The target is an integrase SAM-like N-terminal domain-containing protein from Flavobacterium. Its site is a helical surface where leucines and aromatic rings lie among charged and polar side chains.

Target sequence: MENARTQGIQRNKLLRYRAVLETYLFYKTDDIPFTVVWRKYVYPKHFISKGTLYNIINTPINKQLKEIDNQISLFD

Starting nanobody: QVQLQESGGGLVQPGGSLRLSCAASGTDVDDSVLGWYRQAPGKERELVASIGFSGSTRYAESVEGRFTISRDNVKNTLYLQMNSLKPEDTAMYYCRDRDNGSWGQGTQVTVSS

This is the structural model for those sequences.
């Protein structure tokens, strides 16, 4: 019960992070600094800190989501 | 590691259509934010269309309403459907992972008047 609840909380967090990452990658170019992308495009849409965005772009979100989904499937 | 191979370019009359393909290996097309770029002679490369993890799309103003980006997760392939082609669309077209992929050879699209 606690493990299933914890996995659900982590999964929802990763889905939110994935949406943020999508926004970042849509606007990120070699010519635009990270801070500008965050200020102009990420913060107004997702309301996350610059530090959280930095952590998001360094997280293997899709890999972690697949690992959680595989674990949930084993316990259905 | 990630490799993307473009195909489907050619010569077409104004108002015509082409469908470009981008076969992927080393990544799944639905695990990447992918884009189509183009470069005309003497110009810089420009982003034409992109597709996100969710399937959300964005287009350059010059192609919106005429081009459609899509993907097929089974074939692991990205597509660009180009309709109502204009001479200004003449360029080498490339697909690329938005998170810094290498540039391939591209596929030439020529719209002759």
């Amino acid at each position: 019960m606690e493990n299933a609840r914890t996995q659900g909380i982590q999964r929802n967090k990763l889905l939110r992070y994935r949406a943020v990452l999508e926004t970042y990658l849509f606007y990120k170019t070699d010519d635009i600094p990270f801070t500008v992308v965050w200020r102009k495009y990420v913060y107004p849409k997702h309301f996350i800190s610059k530090g959280t965005l930095y952590n998001i772009i360094n997280t293997p979100i899709n890999k972690q989501l697949k690992e959680i989904d595989n674990q949930i499937s084993l316990f259905d | 590691q990630v490799q993307l191979q473009e195909s489907g370019g050619g010569l077409v009359q104004p108002g015509g259509s082409l469908r470009l393909s981008c076969a992927a290996s080393g990544t799944d097309v639905d695990d990447s934010v992918l884009g189509w770029y183009r470069q005309a002679p003497g110009k810089e490369r420009e982003l034409v269309a992109s597709i996100g993890f969710s399937g959300s799309t964005r287009y350059a103003e010059s192609v919106e309403g005429r081009f459609t980006i899509s993907r097929d997760n089974v074939k692991n392939t990205l597509y660009l459907q180009m309709n109502s082609l204009k001479p200004e669309d003449t360029a080498m077209y490339y697909c690329r992972d938005r998170d810094n992929g290498s540039w391939g050879q591209g596929t030439q699209v020529t719209v002759s008047s």

Every structure and effect on binding described here comes from computation rather than experiment. Numbering is sequential along each chain, not by an antibody scheme.

At the start, the binder's CDR2 lays F53 against target R18, L21, E22 and L25, while its CDR1 reaches target N62 and K66 and its CDR3 meets the target around L25. Each round edits the best design so far, called the parent.

Round 1 makes R98E in CDR3, and the result is expected to be a stronger binder. The arginine hydrogen-bonds to the target backbone at L25, F26 and K28, whereas glutamate only grazes L25 and K28. Binder R58, meanwhile, gains a hydrogen bond to the backbone of target F26. CDR2 may settle better, though the contacts do not fully explain the gain. This becomes the parent.

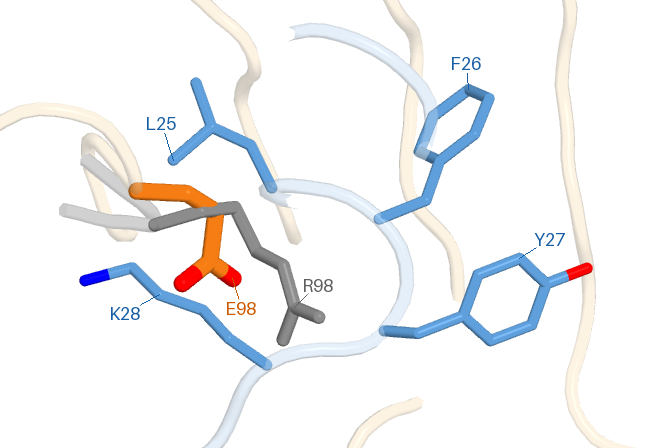
R98E beside target L25, F26, Y27 and K28, with the old side chain gray, the new one orange and target residues blue. Dashes in these pictures mark polar contacts in a single prediction; the description keeps to bonds found in a majority of the models.

Round 2 tries D31E/I51M/F53R/S54G, which is expected to be a far weaker binder. The variant cannot be placed reliably, so only the parent's contacts offer clues. Arginine at 53 would bring positive charge near target R18, glycine removes the hydroxyl that bonds to target E22, and glutamate lengthens a side chain already paired with target R18 and K66. Any of these could contribute.

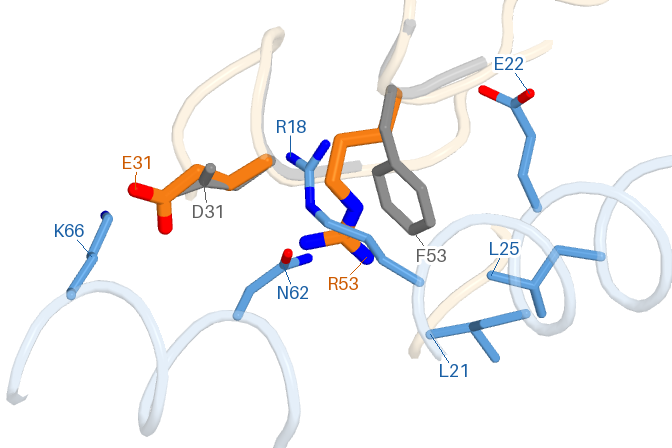
F53R and D31E laid onto the parent's pose, near target R18, E22, L25, N62 and K66.

With S50E/S56P/R96H/E98D, round 3 is also expected to give a much weaker binder, and its pose is uncertain. In the parent, CDR2 residues S50 and S56 rest against target F26, and binder R96 forms a salt bridge with the target's D30. A charge beside the ring, a proline-constrained loop and a lost ion pair are all plausible costs.

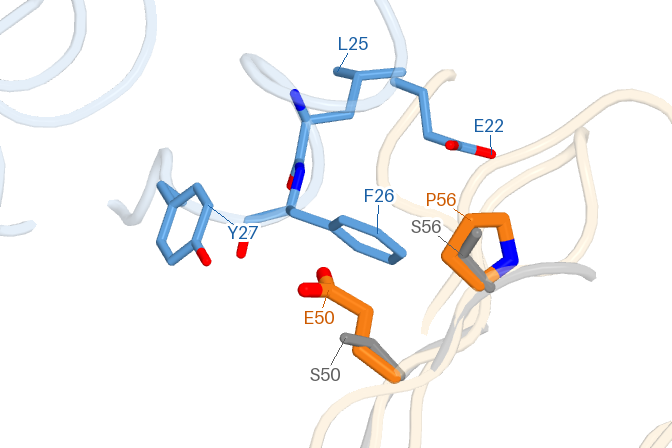
S56P and S50E overlaid on the parent's pose, with target E22, L25, F26 and Y27.

Round 4 brings D28S/F53Y/R58H/R96Y, and a far weaker binder is expected. No dependable pose emerges. The edits remove the charges that pair binder D28 with target K66 and binder R96 with target D30. They also add a hydroxyl to the ring at 53 and shorten the side chain lying on target F26 and Y27, so blame cannot be assigned.

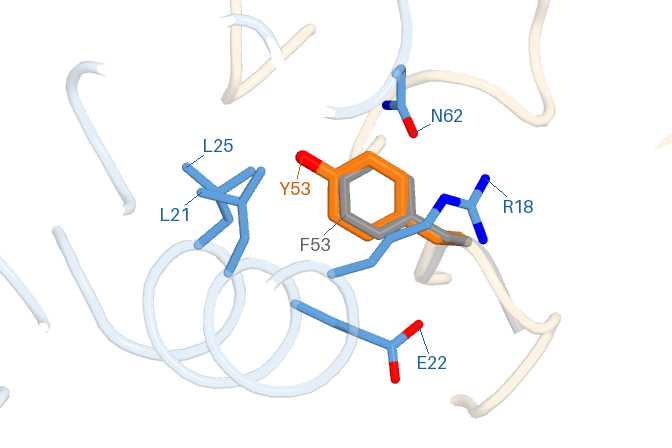
F53Y laid onto the parent's pose, among target R18, L21, E22, L25 and N62.

D30Y/S54T/R96G/E98P, in round 5, is expected to make a much weaker binder, with no trustworthy placement. Threonine keeps the hydroxyl that binder S54 offers target E22, but its methyl group may crowd that bond. Glycine and proline could also reshape CDR3, which loses its salt-bridging arginine.

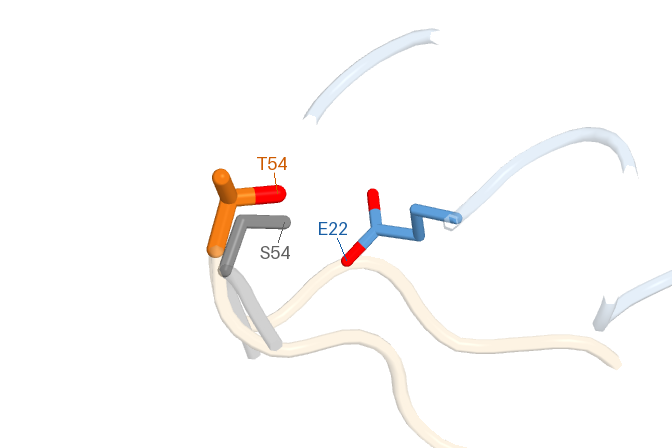
S54T overlaid on the parent's pose, beside target E22.

Round 6 makes the single edit R58D, and this is expected to be a far weaker binder. The parent's arginine lies along target F26 and Y27 and hydrogen-bonds to the F26 backbone. The new pose is unresolved, but aspartate is short and cannot donate that bond, which probably explains the loss.

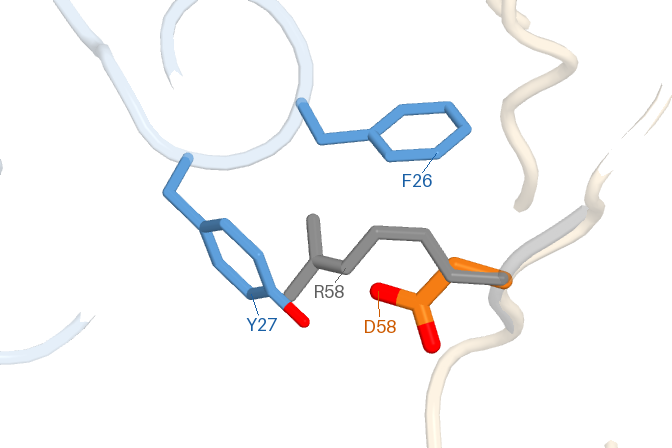
R58D laid onto the parent's pose, next to target F26 and Y27.

In round 7, S56I is expected to yield a weaker binder. Isoleucine touches target F26 just as serine does, but nearby binder R58 loses its packing against that ring. The larger side chain may be competing with its neighbour for the same surface.

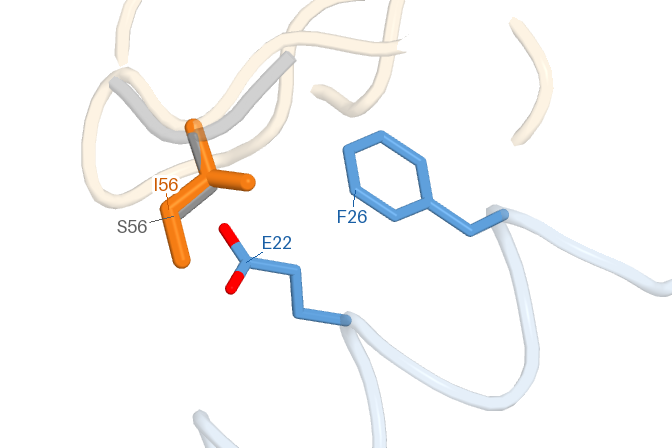
S56I with target E22 and F26.

Round 8 pairs two CDR1 edits, D28E/V33Y, for what is expected to be a much weaker binder. In the parent, D28 pairs with target K66 and V33 sits on target L25 and F26. Both replacements are larger and may not fit these surroundings, but without a reliable pose the cause stays open.

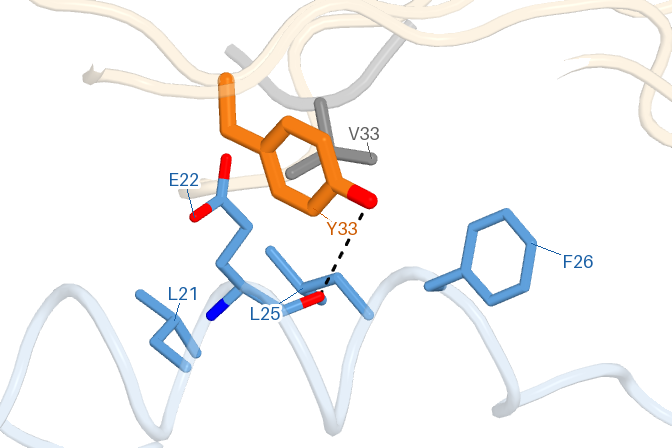
V33Y near target L21, E22, L25 and F26.

Round 9 tests D31T/R58F; the expectation is a far weaker binder. It too lacks a credible pose. Threonine cannot keep binder D31's salt bridges to target R18 and K66. Phenylalanine might suit target F26 and Y27, but it has no side-chain donor to replace arginine's hydrogen bond. The parent still carries only R98E.

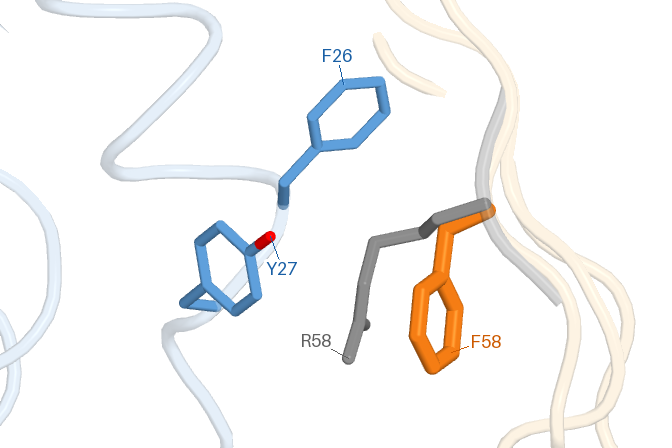
R58F overlaid on the parent's pose, beside target F26 and Y27.

Round 10 combines S32A/V33Y/R58K/D99V and is expected to produce a stronger binder. Where valine touches target L25 and F26, binder Y33 lies against E22 and L25 and hydrogen-bonds to the F26 backbone. Binder K58 keeps arginine's bond and packing with target F26 but gives up Y27. Binder V99 only brushes target L21 and L25, and position 32 makes no lasting contact either way.

Elsewhere, binder S56 trades packing on target F26 for a hydrogen bond to E22, binder S50 also leaves that ring, and binder D31 loses its salt bridge to target K66. The tyrosine's new bond is a tempting explanation, but V33Y also appears in round 8, so the accompanying edits evidently matter. All four edits pass into the new parent.

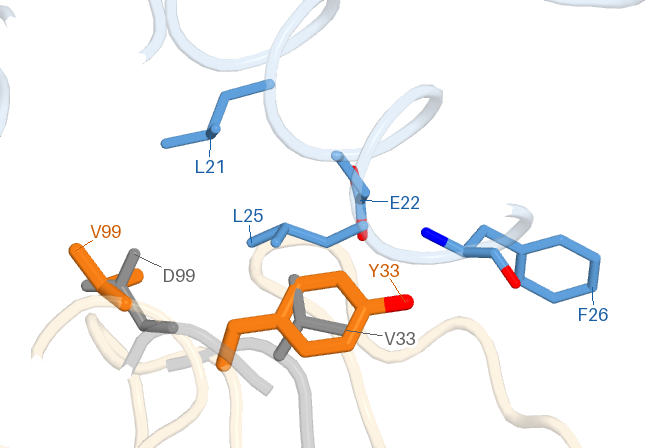
V33Y and D99V with target L21, E22, L25 and F26.

Round 11 introduces D31W/F53L, which is expected to be a much weaker binder. Its placement is doubtful. Leucine stays hydrophobic but lacks the flat ring that covers target R18, L21 and E22, while a bulky tryptophan could disturb the backbone hydrogen bond between binder position 31 and target N62.

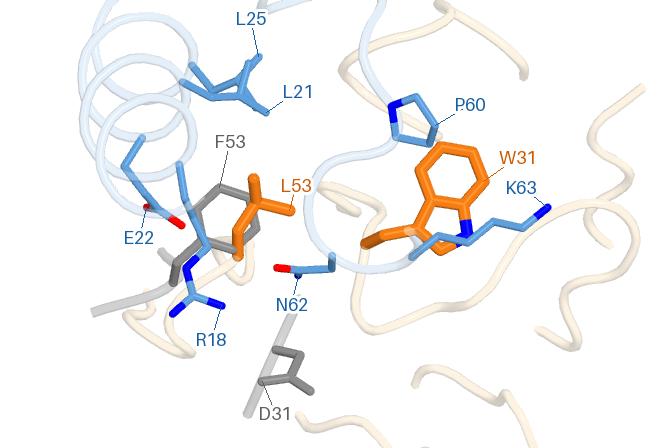
F53L and D31W near target R18, L21, E22, L25 and N62.

From D28G/G52S/F53I/S56A, round 12 is expected to deliver a far weaker binder, again without a settled pose. Binder D28 and G52 make only glancing contact in this parent. Losing the ring at 53 and the bond from binder S56 to target E22 may matter more, though adding or removing glycine can also alter a loop.

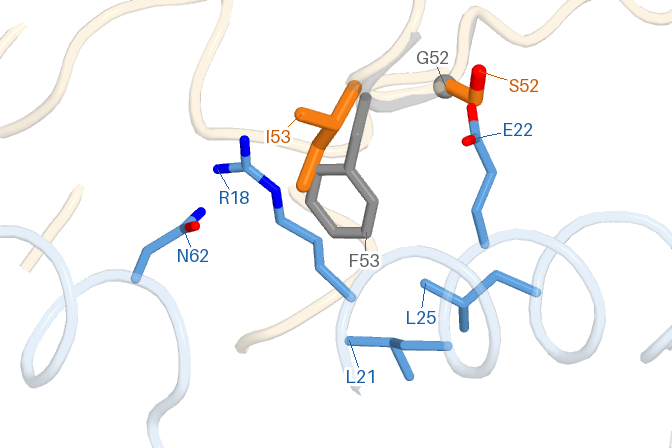
F53I and G52S laid onto the parent's pose, among target R18, L21, E22, L25 and N62.

Round 13 makes G52K/E98F, and a much weaker binder is expected. Both positions go from marginal contact to real packing, K52 on target E22 and F98 on target L25 and F26. Binder L47 also reaches target F26, and binder D31 regains target K66. However, the pose shifts, breaking the backbone hydrogen bonds that join binder D31, Y33 and S54 to target N62, F26 and E22, respectively. The added packing apparently cannot repay that loss.

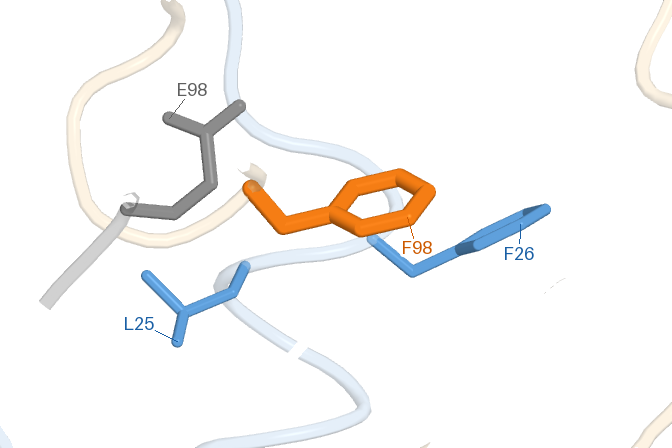
E98F beside target L25 and F26.

D31P stands alone in round 14 and is expected to give a far weaker binder. The parent's D31 uses its backbone to hydrogen-bond with target N62. Proline has no amide hydrogen and restricts backbone geometry, so it may break that bond or bend CDR1, although no reliable pose is available to check.

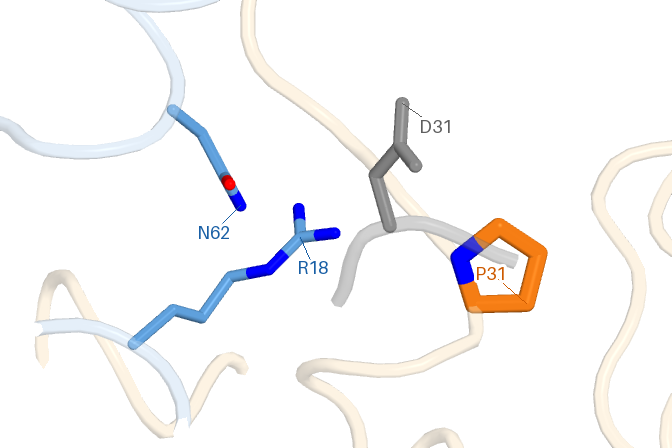
D31P overlaid on the parent's pose, near target R18 and N62.

Round 15 tries S56V/N100S, which is expected to be a far stronger binder. Valine replaces serine's hydrogen bond to target E22 with packing against E22 and F26. Position 100, in CDR3, has no persistent contact before or after, so valine is the likelier contributor, though it is not tested alone. The contrast with isoleucine in round 7 may reflect valine's smaller size or the changed binder surroundings, now including Y33 and K58. Both edits are carried forward.

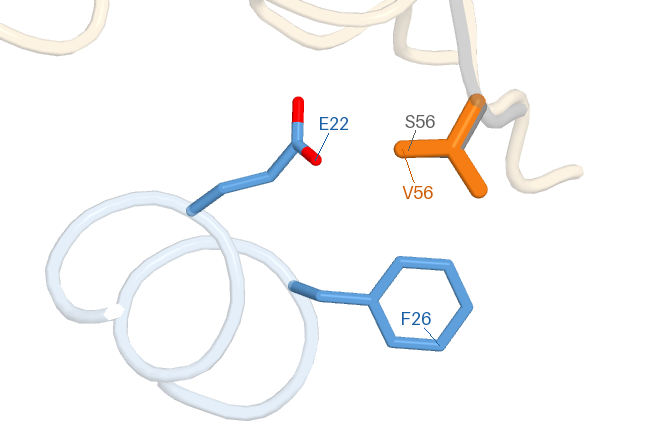
S56V with target E22 and F26.

In round 16, G52A/F53D/S54K/T57V is expected to make a much weaker binder, one that cannot be placed with confidence. Aspartate at 53 would put negative charge by target L21, L25 and the acidic E22. Lysine at 54 might seem to complement that glutamate, but it replaces a short serine already bonded there. Binder G52 and T57 scarcely touch the target in the parent.

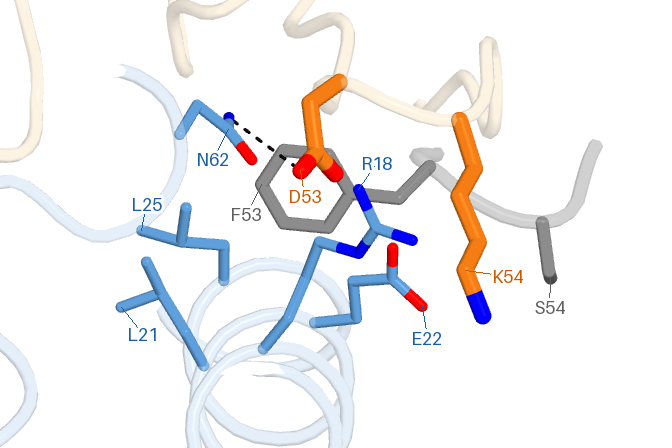
F53D and S54K laid onto the parent's pose, near target R18, L21, E22, L25 and N62.

Round 17 applies D28S/F53W, and the variant is expected to be a weaker binder. Tryptophan preserves phenylalanine's packing on target R18, L21, E22 and L25, along with its backbone bond to E22. Serine, however, loses the salt bridge to target K66, and binder Y33 loses its bond to the target F26 backbone. The missing charge, the larger ring or both could be responsible, and the parent stays.

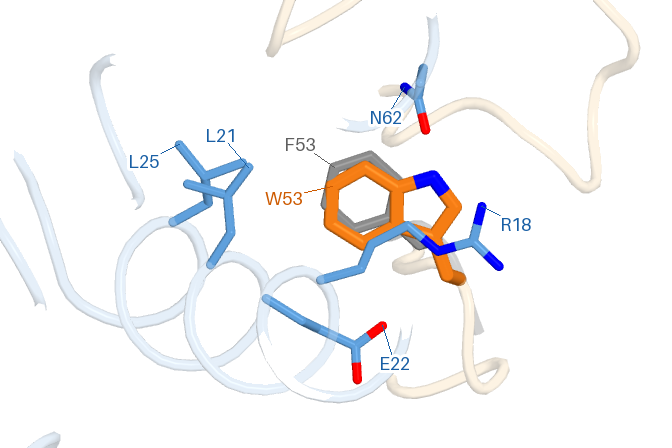
F53W among target R18, L21, E22, L25 and N62.

The best design overall comes from round 15 and carries S32A/V33Y/S56V/R58K/R98E/D99V/N100S. Its interface is modelled with confidence, and it is expected to be a far stronger binder than the starting nanobody.

Final sequence: QVQLQESGGGLVQPGGSLRLSCAASGTDVDDAYLGWYRQAPGKERELVASIGFSGVTKYAESVEGRFTISRDNVKNTLYLQMNSLKPEDTAMYYCRDEVSGSWGQGTQVTVSS

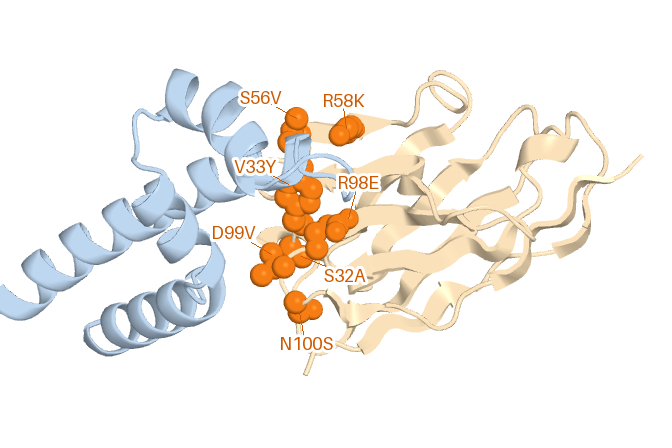
The final complex, with the target pale blue, the binder pale orange and side chains that differ from the start as orange spheres.

For this target, the predictions favor a binder that covers the helix from R18 to F26 and secures that packing with hydrogen bonds. In CDR2, that means phenylalanine at 53, a small hydroxyl at 54 for target E22, a compact hydrophobic side chain at 56, and a long donor such as lysine or arginine at 58 for the target F26 backbone. In CDR1, they favor aspartates at 28 and 31 facing target K66, a backbone at 31 free to bond with target N62, and tyrosine at 33 alongside its round 10 companions. In CDR3, glutamate is preferred to arginine at 98.

The clearest things to avoid, each predicted from a single edit, are aspartate at 58, proline at 31, and isoleucine at 56 while 58 is arginine. Every variant replacing binder D28, F53, S54 or R96 also fares worse, though always with other edits present. More broadly, the predictions disfavor added bulk that gains contact at the cost of the pose and its backbone hydrogen bonds.